# Tuning a minibinder against an ABM domain protein

The target is an ABM domain-containing protein from Actinomycetota, and the sequence shown may be just one domain of it.

Target sequence: MAEQAASERAVNDIELAIVTMRFDAADAAALLAVLAKYVVLTRMEQGCRNIDLCASVTHPGRYLLIQKWASGEAQRAHFDSAGMVEMATACTGLLAAPPDIDLWDGPSAHDLR

Starting binder, a helical miniprotein of 75 residues: SIKEKAKEIIKIWLLFKHAEGIIDDEQKAKALELFAEVVEELPEEKLAKDFPSAEKRKKVREAMEKAIEKIKAQQ

Predicted complex (target, then binder):
Amino acid sequence: MAEQAASERAVNDIELAIVTMRFDAADAAALLAVLAKYVVLTRMEQGCRNIDLCASVTHPGRYLLIQKWASGEAQRAHFDSAGMVEMATACTGLLAAPPDIDLWDGPSAHDLR
Amino acid sequence: SIKEKAKEIIKIWLLFKHAEGIIDDEQKAKALELFAEVVEELPEEKLAKDFPSAEKRKKVREAMEKAIEKIKAQQ
């Protein structure tokens, strides 16, 4: 029972879905404002465990979003959400290139709540 | 699976193209269908080699932009 419960927690941590999105700004100040709003709103969504906005120290105007979702289902629902559409719309004209997106499993990640 | 991950990433890339006004709703749906079919036909070992690389993902996006131009030209 206890061993199975611990295994279930480990499986749930492994099922965490991580999204990275890298942006290269054409207008860094405007893009930062868009991404900051997106972060605040996304943190309020069900299934969002965390989202961080990072600025590259070696590439001015490059930003990284790191998103942690409770499940693949939550991550997929976010990709279909109005919040994602609104962020993509707000980015119009602000990007130097299309964003680079990657999806990760979190096999060693765990929630530190 | 890597194929499902690739399709999710392509979906968001197309969302950005749609938001920019480069493609309309019908063109977005057609492009998603086309690119999902291409992903399903690719060997998984090629996806596993190429897709984790940011440089190669950029080349995939460039190829998709050319395919979108052909879709738009059919108007």

The site combines a helical stretch of the target, from Gln75 to Cys91, with the adjoining loop and the strand residues Met21 to Phe23 and Pro99 to Leu103. The binder meets it with helices 1 and 4.

All structures and binding effects here are computed, not measured, and may be mistaken. Each mutant alters the binder and is compared with the current lead, initially the starting design.

## 1. Lysine 11 to isoleucine

Lys11, on binder helix 1, forms a salt bridge with the target's Asp80. Assuming the binder acquires isoleucine here, the complex is predicted to be far less stable. No reliable binding pose emerges. Isoleucine cannot pair with a carboxylate, so the lost charge is a likely cause.

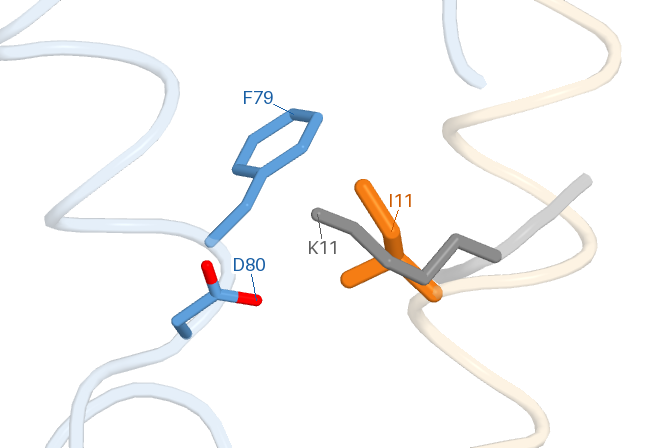
Lysine 11 to isoleucine, overlaid on the lead's pose, with the old side chain gray, the new one orange and the target's Phe79 and Asp80 blue. Each close-up shows one of several predicted models, with close polar atoms joined by dashes; the description keeps to bonds found in a majority of the models.

## 2. Isoleucine 12 to leucine, glutamate 65 to arginine

Ile12, on helix 1, rests against the target's Phe79, Met84 and Ile101, while Glu65, on helix 4, grazes its Pro98. In the model, the pair probably impairs binding severely. The mutant has no dependable pose, and this comparison cannot separate the change of shape from the charge reversal.

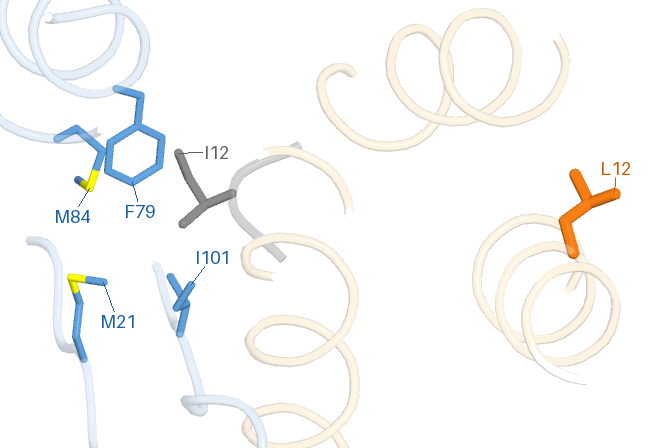
Isoleucine 12 to leucine, overlaid on the lead's pose, with the target's Met21, Phe79, Met84 and Ile101.

## 3. Isoleucine 12 to leucine

Now Ile12 changes alone, within the same hydrophobic patch. Upon this mutation, the complex is predicted to form less readily. Leu12 keeps the old partners and also reaches the target's Met21, so the contacts do not explain the decline; isoleucine's branching may simply fit better. The loss is smaller than in mutant 2, suggesting that Arg65 adds harm there.

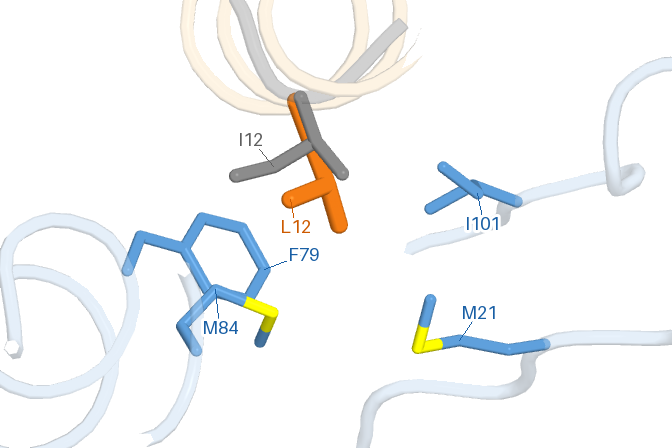
Isoleucine 12 to leucine, with the target's Met21, Phe79, Met84 and Ile101.

## 4. Phenylalanine 16 to proline

Phe16, on helix 1, sits in a target pocket lined by Met21, Phe23, Met87, Ala88, Cys91, Leu95 and Pro99. Proline likely makes this a much looser binder than the current lead, by prediction. The model cannot place it confidently. Losing the ring presumably empties the pocket, and proline, lacking a backbone amide hydrogen, may also disrupt the helix.

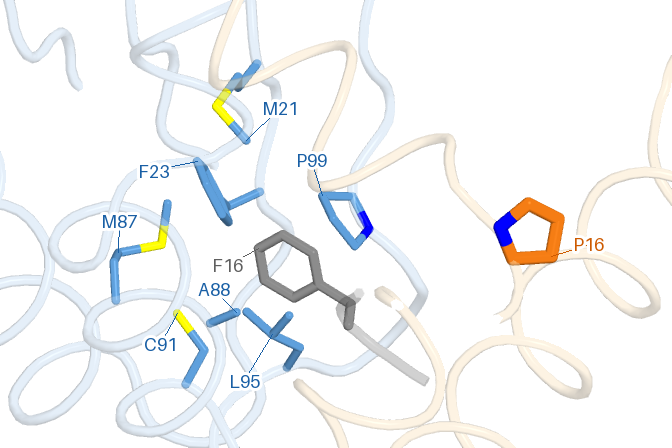
Phenylalanine 16 to proline, overlaid on the lead's pose, with target residues including Phe23, Met87 and Leu95.

## 5. Arginine 57 to valine, arginine 61 to serine

On helix 4, Arg57 forms salt bridges with the target's Asp100 and Asp102, and Arg61 pairs with Asp100. With both mutations, the complex is expected to be much less stable. No convincing pose remains. Short, neutral side chains probably leave this acidic strand without partners, though neither mutation can be singled out.

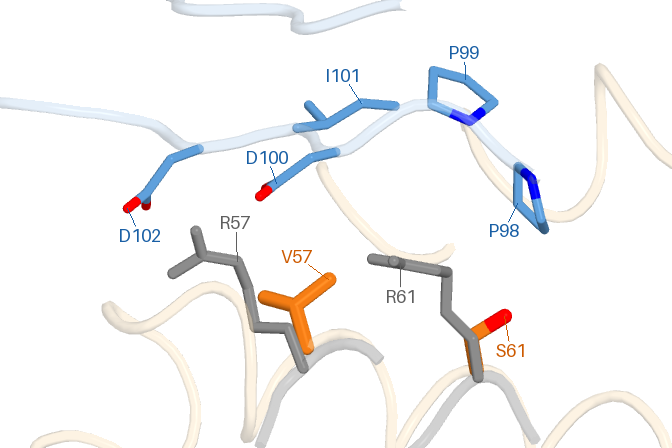
Arginine 57 to valine and arginine 61 to serine, with the target's Pro98 through Asp102.

## 6. Tryptophan 13 to lysine, proline 52 to lysine

Trp13, on helix 1, only brushes the target's Pro98 and Ile101, and Pro52, on helix 3, brushes its Asp102. These mutations probably weaken modelled binding greatly. The pose becomes uncertain, which such light contacts hardly explain. Tryptophan might support the binder's own fold, but either change could be responsible.

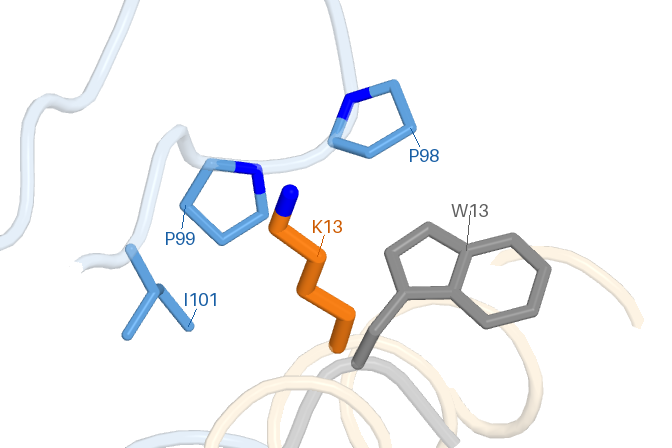
Tryptophan 13 to lysine, with the target's Pro98, Pro99 and Ile101.

## 7. Phenylalanine 16 to tyrosine, alanine 19 to leucine

Phe16 occupies the hydrophobic pocket. One turn along, Ala19 lies against the target's Ala88 and makes a backbone hydrogen bond to its Thr92. Upon these mutations, the computed complex forms far less readily, with no trustworthy pose. The pocket may reject a hydroxyl group, leucine may crowd a close approach, or both.

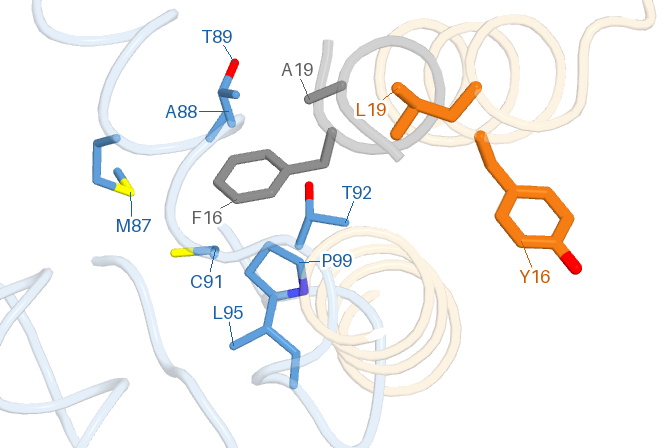
Phenylalanine 16 to tyrosine and alanine 19 to leucine, overlaid on the lead's pose, with target residues including Ala88, Cys91, Thr92 and Leu95.

## 8. Isoleucine 9 to tyrosine, phenylalanine 16 to leucine

Ile9, on helix 1, contacts the target strand at Ile101, Asp102 and Leu103, while Phe16 fills the pocket. The prediction is a much looser binder than the current lead, without a settled pose. Tyrosine may be too bulky for the strand, or leucine too small for the pocket; the effects are not separated.

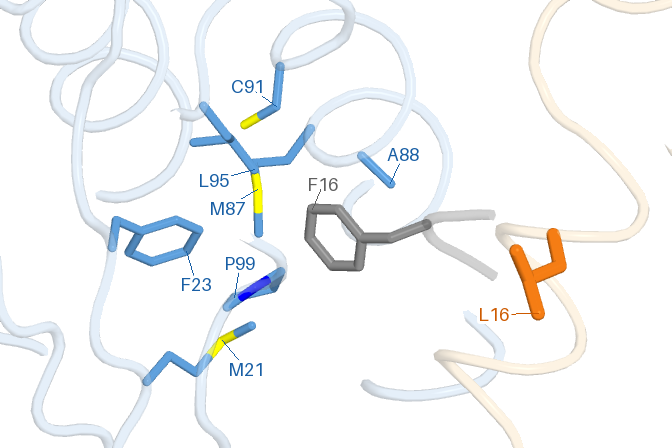
Phenylalanine 16 to leucine, overlaid on the lead's pose, with target residues including Phe23, Met87 and Leu95.

## 9. Isoleucine 9 to glutamate, glutamate 20 to lysine

Ile9 lies on the target strand, and Glu20, also on helix 1, just reaches the target's Thr92. Assuming the binder acquires both changes, the modelled complex will be far less stable. No pose is well supported. A carboxylate beside hydrophobic residues and the target's Asp102 is plausibly unfavorable, although Lys20 may contribute.

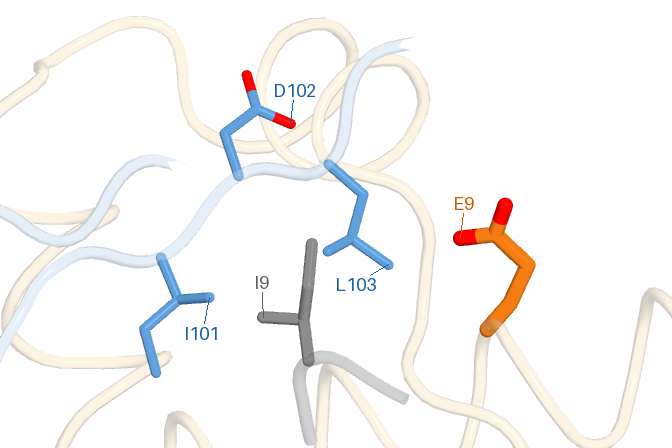
Isoleucine 9 to glutamate, overlaid on the lead's pose, with the target's Ile101, Asp102 and Leu103.

## 10. Glutamate 8 to glutamine

Glu8, on helix 1, leans on the target's Arg76, Phe79 and Leu103. Glutamine probably improves binding, according to the model. Gln8 keeps the same neighbors, so the benefit may come from removing a charge beside hydrophobic groups while preserving shape. This mutant becomes the current lead.

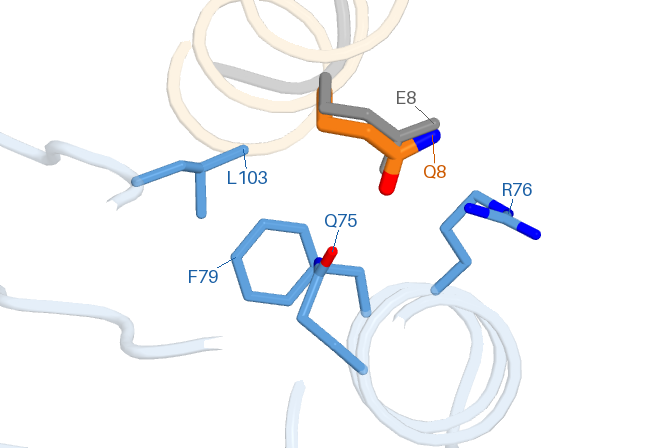
Glutamate 8 to glutamine, with the target's Gln75, Arg76, Phe79 and Leu103.

## 11. Proline 52 to serine, alanine 54 to serine

Pro52 skims the target's Asp102, and Ala54, on helix 4, skims its Arg22 and Asp100. Upon these mutations, the complex is predicted to form much more readily.

Ser52 has no lasting target contact, and Ser54 remains as peripheral as alanine. Elsewhere, the binder's Lys5 switches its salt bridge from the target's Asp105 to Asp102, Gln8 gains a hydrogen bond to the target's Gln75, and Ile9 leaves the target's Leu103. The effect may be indirect, through the seating of the helices, and neither serine can be credited alone. Both join Gln8 in the current lead.

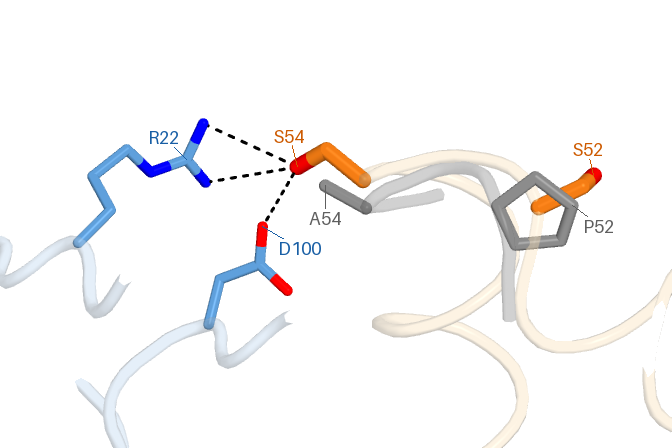
Proline 52 to serine and alanine 54 to serine, with the target's Arg22 and Asp100.

## 12. Leucine 47 to isoleucine, arginine 61 to leucine

Leu47, on helix 3, makes no regular target contact. In the current lead, Arg61 rests on the target's Pro98 rather than pairing with Asp100. The mutant is predicted to be neither appreciably tighter nor looser.

Ile47 stays off the interface, and Leu61 still meets Pro98. Lys5 returns from the target's Asp102 to Asp105, while Ile9 and Phe16 regain the target's Leu103 and Met21, respectively. These shifts apparently balance out, and the lead is unchanged.

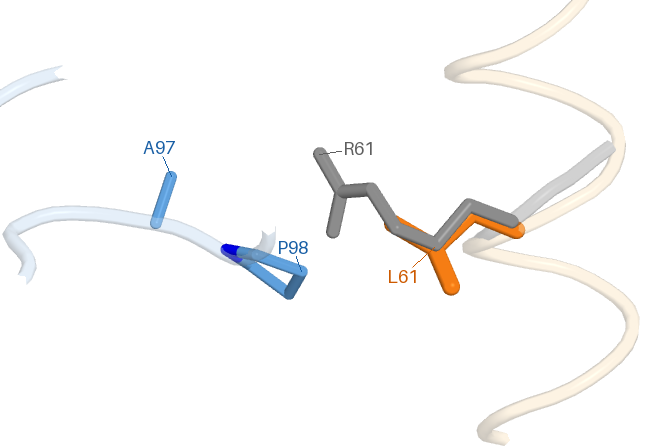
Arginine 61 to leucine, with the target's Ala97 and Pro98.

## 13. Leucine 15 to alanine, alanine 19 to glycine

Leu15, on helix 1, covers the target's Met84, Val85 and Ala88, and Ala19 meets its Ala88 and Thr92. With both shortened, the complex is expected to be far less stable.

Neither new residue holds on to the target, and the pose moves. Lys5 loses the target's Asp102, and Gln8 loses its partners Gln75 and Phe79. Together the mutations probably remove packing that positions the whole helix, and glycine may also loosen it.

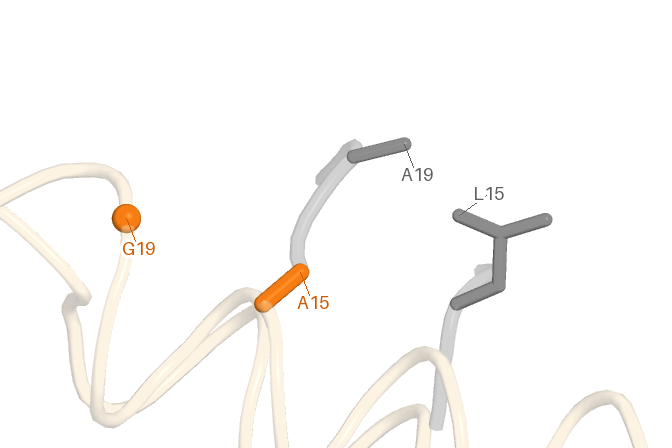
Leucine 15 to alanine and alanine 19 to glycine, with the old binder overlaid on the new pose and no target residue near enough to draw.

## 14. Glutamate 4 to aspartate, leucine 42 to threonine

Glu4, early in helix 1, touches the target's Arg76, while Leu42 lies in a loop with no persistent target contact. The pair probably makes little difference to predicted binding. Neither new residue engages the target steadily; Ile9 regains the target's Leu103, and Lys5 loses its bridge to Asp102. Both mutated positions seem tolerant, and the lead stays.

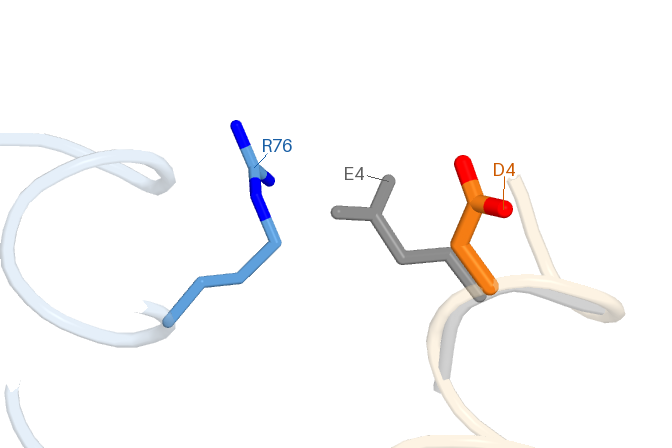
Glutamate 4 to aspartate, with the target's Arg76.

## 15. Glutamate 4 to aspartate

Here Glu4, against the target's Arg76, changes alone. Upon this mutation, the modelled complex forms about as readily. The shorter Asp4 loses the contact, which therefore seems to contribute little. The lead keeps glutamate.

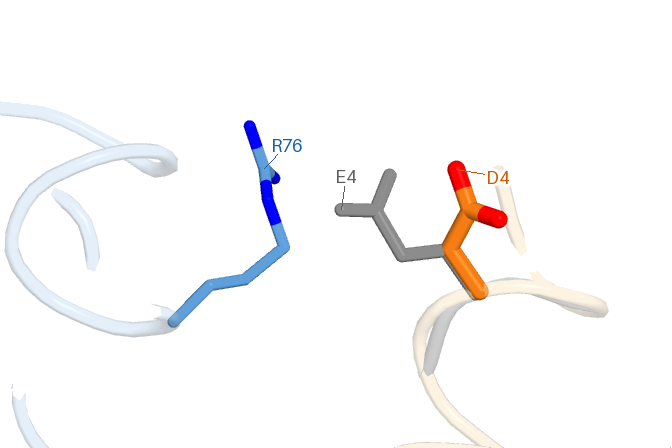
Glutamate 4 to aspartate on its own, with the target's Arg76.

## 16. Arginine 61 to leucine

Arg61, resting on the target's Pro98, now changes alone. Leucine leaves predicted affinity about level with the current lead and is not adopted. It keeps the Pro98 contact and reproduces the shifts of mutant 12. The charge at position 61 thus looks dispensable in this lead, hinting that Arg57 matters more in mutant 5, although that background differs.

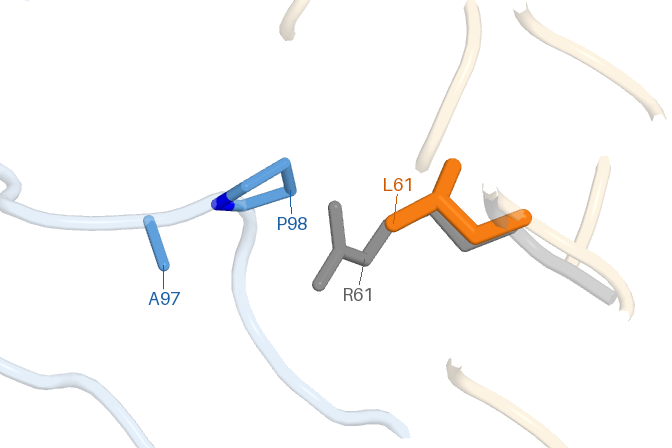
Arginine 61 to leucine on its own, with the target's Ala97 and Pro98.

## What the target wants

The best design is mutant 11, carrying glutamate 8 to glutamine, proline 52 to serine and alanine 54 to serine. It is predicted to bind far better than the starting design, with a confidently modelled interface.

Final sequence: SIKEKAKQIIKIWLLFKHAEGIIDDEQKAKALELFAEVVEELPEEKLAKDFSSSEKRKKVREAMEKAIEKIKAQQ

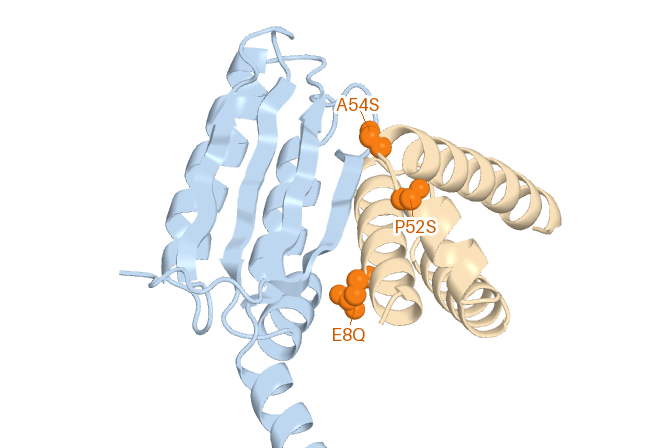
The final complex, with the target pale blue, the binder pale orange and side chains that differ from the start as orange spheres.

The predictions favor a hydrophobic face on binder helix 1: phenylalanine at 16 for the pocket, isoleucine at 12 against the target's Phe79, Met84 and Ile101, and, judging from paired mutations, Ile9, Leu15 and a small Ala19. Trp13, which in the final model hydrogen bonds to the backbone of the target's Pro99, also seems worth keeping.

Around that face, they favor positive side chains opposite the target's aspartates, with Lys11 at Asp80 and probably Arg57 at Asp100 and Asp102. Neutral glutamine suits binder position 8, and serines at 52 and 54 are favored as a pair. Positions 4, 42, 47 and 61 tolerate the replacements tried in the improved lead.

The predictions argue against removing those salt bridges, putting proline in the pocket, or shrinking positions 15 and 19 together. Even isoleucine 12 to leucine, a conservative swap, carries a predicted cost.